Editing a nanobody against a Sphingomonas integron gene cassette protein

The surface this nanobody covers is a stretch of beta strands rich in aromatic side chains, bordered by helices and acidic loops. It belongs to an integron gene cassette protein from an unclassified Sphingomonas.

Target sequence: MLRGKNFATGSAGPILSEIAARVSKIAGPGAGDAFLYAEADDGWVAPFVFKDLAESVAYRMLEEDTLCAELSGEILNLWYSAPPDQKWNAVIMTVSGNTFDARFQYAEGWDESEDEADRCNRMVKAKFGDKPITYPTDPL

Starting nanobody: QVQLQESGGGLVQAGGSLRLSCVASGRISSNYNMVWFRQAPGKERKFVAAISPWGKRYAESVKGRFTISRDNAKNTVHLQMNSLKPEDTAVYYCHSRDGSPEDRYWGKGTQVTVSS

Modelled complex:
Amino acid sequence: MLRGKNFATGSAGPILSEIAARVSKIAGPGAGDAFLYAEADDGWVAPFVFKDLAESVAYRMLEEDTLCAELSGEILNLWYSAPPDQKWNAVIMTVSGNTFDARFQYAEGWDESEDEADRCNRMVKAKFGDKPITYPTDPL
Amino acid sequence: QVQLQESGGGLVQAGGSLRLSCVASGRISSNYNMVWFRQAPGKERKFVAAISPWGKRYAESVKGRFTISRDNAKNTVHLQMNSLKPEDTAVYYCHSRDGSPEDRYWGKGTQVTVSS
């Protein structure tokens, strides 16, 4: 078994499945996909979860939420489980029903003038285009 | 909604230390990220350090010399800057995100000048 040679096909699968389940719970019920953008580093995580709705994309990471705290811990576990030569900077995941697709980004090309929120905004726009984004504190 | 105010900047000789503070006026959730950026004259703003509930992150150029910390009781984030170099000369800005990536706030900055 060549498990140690490819992080994505080896030890990542079970942890990614747990992450997908939590992302789905945080995103909430409904037909649309759930979307995760998360950055990680040694002792650091910055997760963002969105729900694709009919006419908008809704941000779903709520402060003081136990599910959000547990997701962050699982993302850190995923990061620590990667071999030293496969440490990723960001994970991008789409959860559709009972399936998910995940990919990793690595350090090259990151702009030091941006923070994690800037990078998240670009990934959301790449995924959803001009679809309006809503936040829990937006006025009705 | 939220206002951020930096303090603690000044003139210091190379090898010296400064402690920057960023005080938030208004409610900031316990799950927020607080970030320090710096900008030298004529250059792009650059990341320095960040703190969140889940950890701390540093630019390579400051790792081991700078320490970020948070005092939730005082709604304050600190940046302890040791072993300062002339290359650290910049306006230092604190930046906070309250919840979503769109609810972002900037301070007005504090000048740090390190003389050789």

All structures and outcomes here come from computation, and none from experiment. Residues are numbered sequentially along each chain, not by an antibody scheme. Edits are always in the binder, and each mutant is compared with the parent, the best design so far.

Q: In the binder, CDR2's Trp54 rests on target Val45 and Ser72. In CDR3, Asp98 has no lasting partner, Gly99's backbone hydrogen-bonds to target Tyr59, and Ser100 touches target Tyr59 and Tyr135. Is binding weaker or stronger with W54Y, D98S, G99P and S100N?

A: Much stronger, by prediction, and this mutant becomes the parent. In a shifted pose, Tyr54 bonds backbone to backbone with target Val45 and adds contacts with Pro47 and Met61. Pro99 lies against target Phe48 and Tyr59, Asn100 against Tyr135, and Ser98 grazes Ala117. Better packing and one less negative charge near an acidic surface may both help, though no edit can be credited alone.

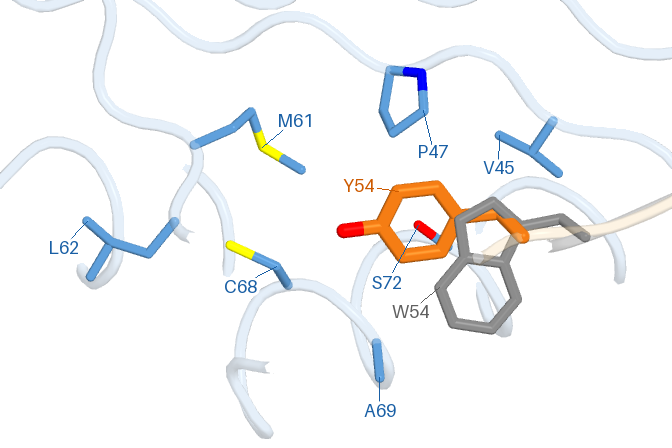
W54Y near target Val45, Pro47, Met61 and Ser72, with the old side chain gray, the new one orange and target residues blue. The close-ups each come from a single predicted structure, whose polar contacts are dashed; some don't hold up in repeat predictions, and the text doesn't count them.

Q: Binder Lys56, in CDR2, shares a backbone hydrogen bond with target Gly43. Would K56T make a stronger or weaker candidate?

A: Neither; it seems equivalent in the model, and the parent stays. Thr56 keeps the bond, which does not use the side chain.

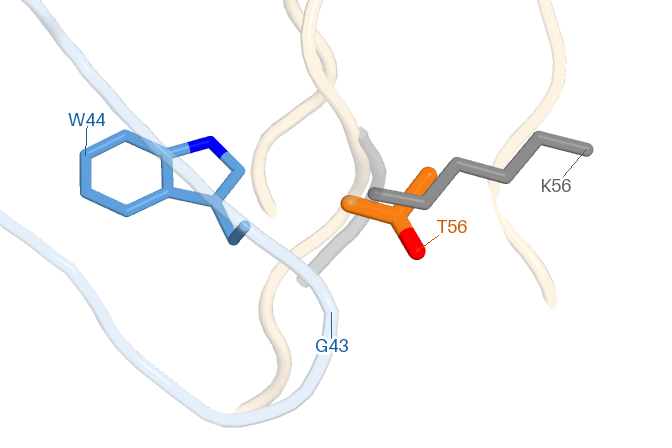
K56T beside target Gly43 and Trp44.

Q: Consider S52Q, G55R, P99I and R104F. Binder Ser52 and Gly55 skim the area around target Trp44, Pro99 sits on target Phe48 and Tyr59, and CDR3's Arg104 forms salt bridges with target Asp115 and Asp118. Do these edits raise, lower or preserve binding?

A: They lower predicted binding sharply. Gln52 bonds to target Glu116, Arg55 meets Trp44, and Ile99 reaches more of the target. But Phe104 finds no partner, and the pose moves, costing binder Tyr54 much of its packing. The lost salt bridges and packing plausibly outweigh the gains.

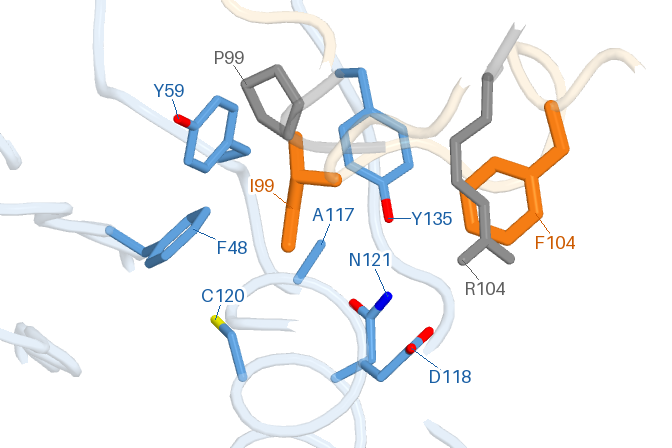
P99I and R104F with target Phe48, Tyr59, Asp118 and Tyr135.

Q: Binder Arg27, in CDR1, pairs with target Glu63, and Ala50 brushes target Trp44. Binder Tyr54 nestles by target Pro47, and Arg97 pairs with target Asp115 and Glu116. What would you expect from R27G, A50V, Y54V and R97K?

A: Expect much weaker binding. The pose shifts, and although Val50 presses on target Trp44, the salt bridges to Glu63 and Glu116 disappear. Val54 reaches only target Val45, so it is probably too small for this site.

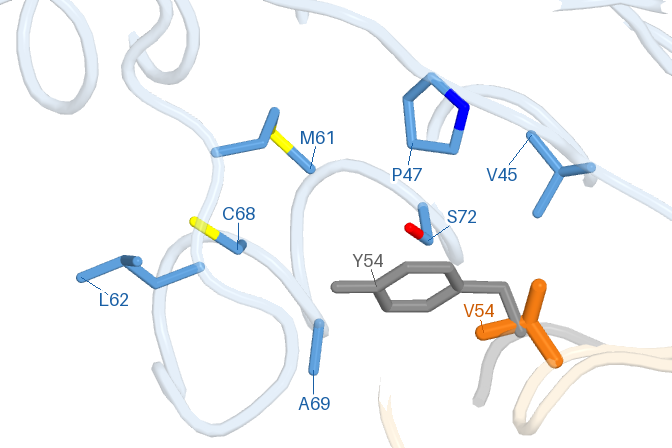
Y54V among target Val45, Pro47, Met61 and Ser72.

Q: Binder Ile28, in CDR1, makes no consistent contact with the target. Does I28P improve binding?

A: No, predicted binding is worse. Pro28 makes no contact either, but neighbouring Ser29 loses its hydrogen bond to target Glu63. Proline may constrain the loop unfavorably, though contacts gained elsewhere leave the explanation uncertain.

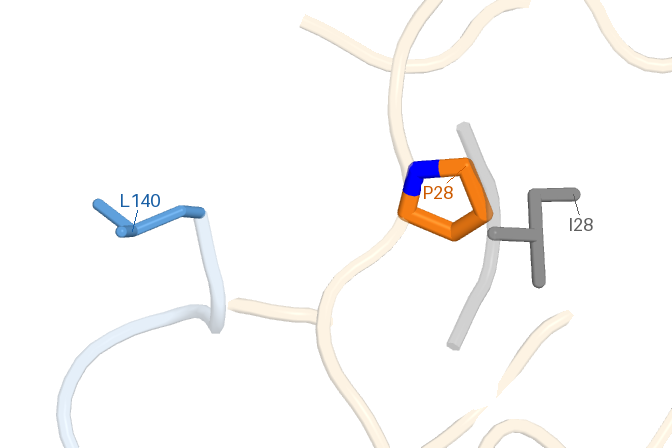
I28P with target Leu140.

Q: Binder Ile28 and Tyr32 have no regular partners, while Asn31 touches target Glu63 and Asn100 touches target Tyr135. Weaker or stronger: the binder with I28Q, N31M, Y32R and N100G?

A: Weaker, the model predicts. Arg32 takes over the contact with target Glu63, Met31 disengages, and Gly100 hardly reaches target Tyr135. The binder also shifts and loses polar links to target Glu63, Asp115 and Glu116, which may account for the decline.

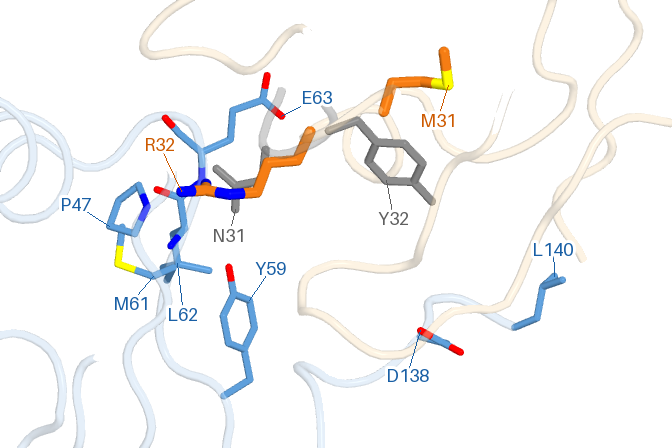
Y32R and N31M near target Met61, Leu62 and Glu63.

Q: Binder Ser52, in CDR2, only grazes target Trp44 and Val45. Would S52N make a stronger or weaker candidate?

A: Stronger, it seems from the prediction, and S52N is carried forward. Asn52 lies against target Trp44 and hydrogen-bonds to the backbone of Val45, although binder Tyr54 stops packing on that valine. The longer amide side chain apparently spans a gap that serine leaves open.

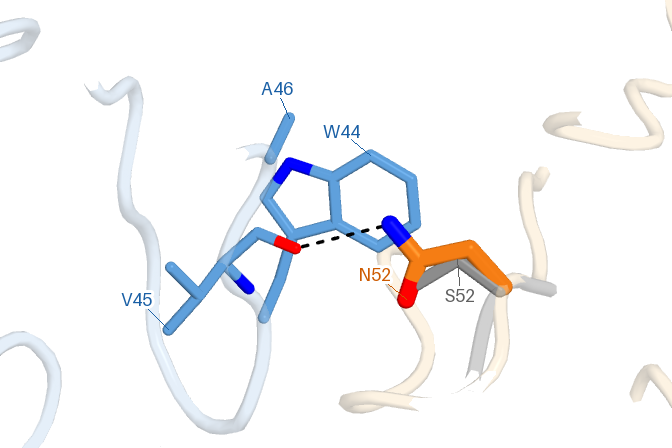
S52N beside target Trp44, Val45 and Ala46.

Q: Consider K56T with R97S. Binder Lys56 bonds through its backbone to target Gly43, and CDR3's Arg97 forms salt bridges with target Asp115 and Glu116. Does the pair raise, lower or preserve binding?

A: It raises predicted binding, and both edits join the parent. Thr56 keeps the backbone bond, while Ser97 hydrogen-bonds to both target acids. Since K56T alone is neutral in an earlier parent, R97S is the likelier cause. A small polar group may fit here more easily than bulky arginine, despite the loss of charge.

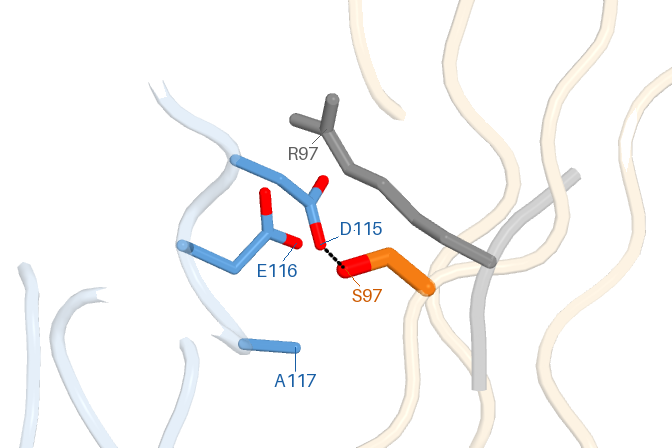
R97S with target Asp115, Glu116 and Ala117.

Q: Binder Asn31 now bonds to the backbone of target Leu62, and Tyr54 rests on target Pro47, Ala69 and Ser72. Binder Pro99 covers target Phe48 and Tyr59 and, like Asn100, contacts target Tyr135. What would you expect from N31R, Y54W, P99G and N100S?

A: Expect far weaker binding. The nanobody docks differently, with Arg31 at target Asp115 and Asp118, Trp54 on target Phe48 and Tyr59, and Gly99 and Ser100 over by target Val45 and Gly43. Restoring the starting residues at 54, 99 and 100 may remove what settles the parent's pose.

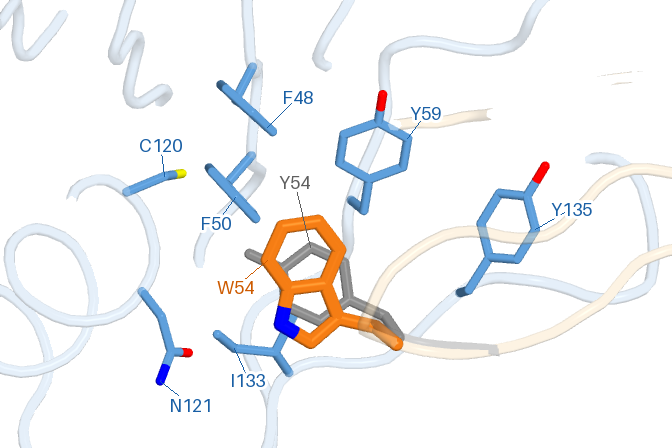
Y54W near target Phe48, Phe50 and Tyr59, with the old binder laid onto the new pose.

Q: Binder Asn33, in CDR1, touches target Trp44 and bonds to Glu116. Binder Tyr54 and Pro99 cover the patches at target Pro47 and Phe48, and Arg104 pairs with target Asp115 and Asp118. Do N33Y, Y54L, P99L and R104I improve binding?

A: No, they make predicted binding much worse. The model cannot place this mutant reliably, so there are no new contacts to interpret. Giving up ring packing and polar bonds together may be too costly.

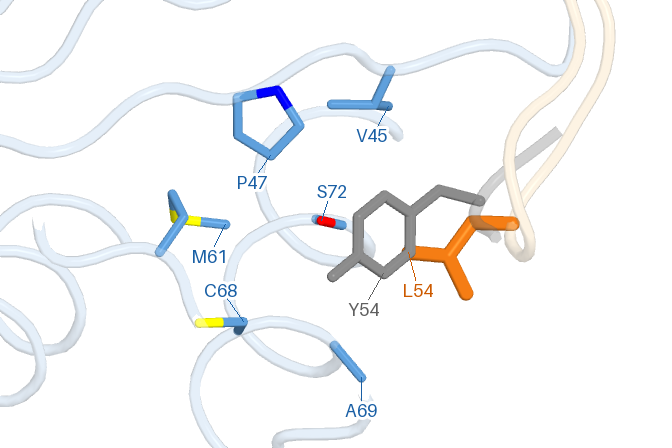
Y54L near target Pro47, Ala69 and Ser72, with the mutant laid onto the parent's pose.

Q: Binder Arg57, in CDR2, lies on target Asp41 and Trp44, close to the like charge of Arg119. Binder Asn31, Tyr54 and Arg104 hold target Leu62, the Pro47 patch and the Asp115/Asp118 pair, respectively. Is binding weaker or stronger with N31D, Y54W, R57Y and R104I?

A: Far weaker in the prediction, and no dependable pose emerges. Removing two arginines and adding an aspartate makes the binder more negative, which probably suits this acidic surface poorly.

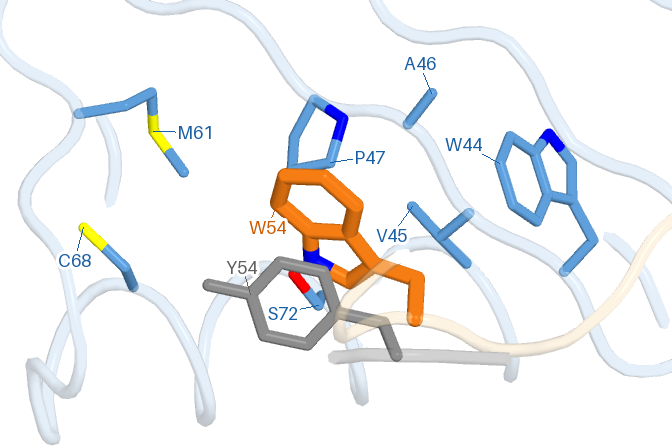
Y54W near target Val45, Pro47 and Met61, with the mutant laid onto the parent's pose.

Q: Binder Ser30 and Ser98 lightly touch target Glu63 and Ala117, respectively. Binder Asn52 engages target Trp44 and Val45, and Asn100 meets target Tyr135. Would S30I, N52D, S98W and N100K make a stronger or weaker candidate?

A: Much weaker, it seems from the model. Trp98 reaches target Tyr59 and Lys100 stays on Tyr135, but Ile30 has no partner, and binder Asp52 and Thr56 lack the parent's bonds to the target backbone. Aspartate cannot donate a hydrogen bond as asparagine's amide does, which may contribute.

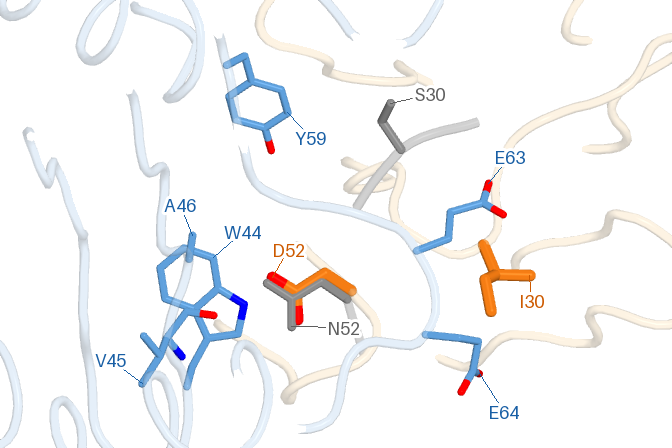
N52D and S30I with target Trp44, Val45 and Glu63.

Q: Consider R27K, where binder Arg27 forms a salt bridge with target Glu63. Does it raise, lower or preserve binding?

A: It preserves predicted binding, and the parent is kept. Lys27 only brushes target Glu63, suggesting that this salt bridge adds little.

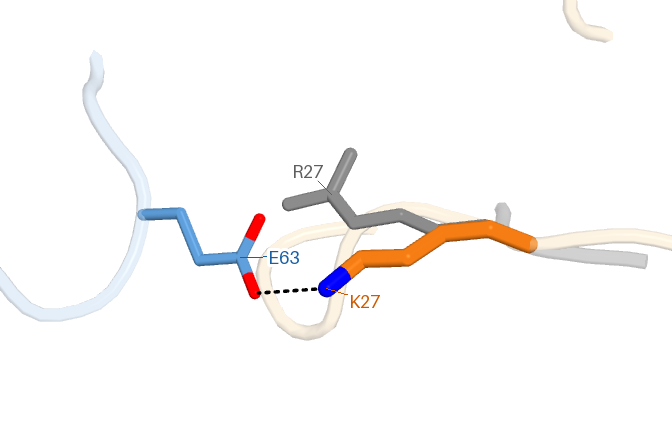
R27K beside target Glu63.

Q: Binder Asn33 contacts target Trp44 and bonds to Glu116, while CDR3's Glu102 has no stable partner. What would you expect from N33I with E102D?

A: Expect roughly unchanged binding, so neither edit is kept. Ile33 leans on target Phe48, Asp102 remains free, and binder Tyr54 loses touch with target Pro47. New nonpolar packing may offset the lost contacts.

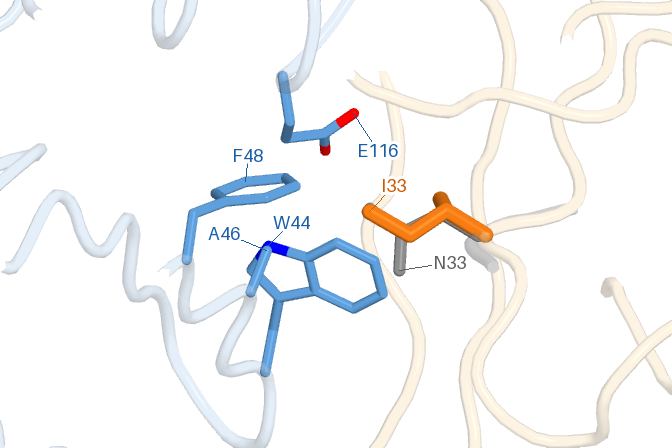
N33I among target Trp44, Phe48 and Glu116.

Q: Binder Ser29, in CDR1, skims target Glu63, and Asn52 holds target Trp44 and Val45. Do S29R and N52S improve binding?

A: No, the prediction is roughly neutral, and the parent stands. Arg29 touches target Glu63 and pairs with Asp138. Ser52 still meets target Trp44 but lacks the bond to Val45, which now bonds to the backbone of binder Tyr54. These gains may compensate for losing the asparagine.

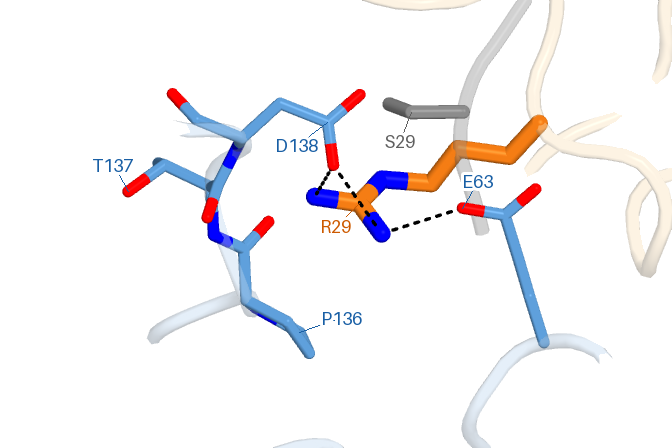
S29R near target Glu63 and Asp138.

Q: Binder Asn31 bonds to target Leu62, Asn100 and Pro101 rest on target Tyr135, and Arg104 pairs with target Asp115 and Asp118. Weaker or stronger: the binder with N31S, N100S, P101L and R104S?

A: Far weaker, as computed. The pose shifts, none of the new residues keeps hold of the target, and binder Asn33 loses its packing too. The losses probably add up, but their shares cannot be separated.

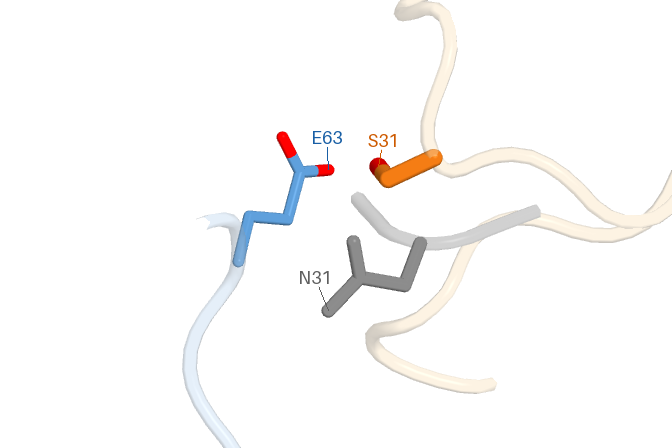
N31S near target Glu63, with the old binder laid onto the new pose.

The best design overall carries S52N, W54Y, K56T, R97S, D98S, G99P and S100N. It is predicted to bind far better than the start, with a confidently modelled interface.

Its sequence: QVQLQESGGGLVQAGGSLRLSCVASGRISSNYNMVWFRQAPGKERKFVAAINPYGTRYAESVKGRFTISRDNAKNTVHLQMNSLKPEDTAVYYCHSSSPNPEDRYWGKGTQVTVSS

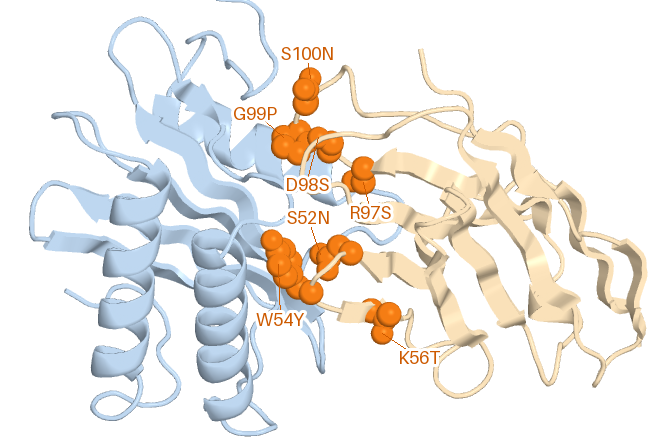
The final complex, with the target pale blue, the binder pale orange and side chains that differ from the start as orange spheres.

In CDR2, the predictions favor Tyr54 against target Pro47, Ala69 and Ser72, and a compact hydrogen-bonding amide, Asn52, beside target Trp44 and Val45. In CDR3 they favor small, polar Ser97 at target Asp115 and Glu116, Pro99 on target Phe48 and Tyr59, Asn100 and Pro101 on target Tyr135, and positive Arg104 at target Asp115 and Asp118. Of these, only Asn52 is tested alone, and even it can revert to serine when accompanied by Arg29.

The predictions tolerate lysine at binder position 27, lysine or threonine at 56, and isoleucine at 33 together with aspartate at 102. They disfavor proline at 28, and combinations that replace Tyr54 or Pro99, remove the charge of Arg104 or put an acid at 52. On this acidic surface, they appear to reward a well-placed charge and a close fit more than positive charge for its own sake.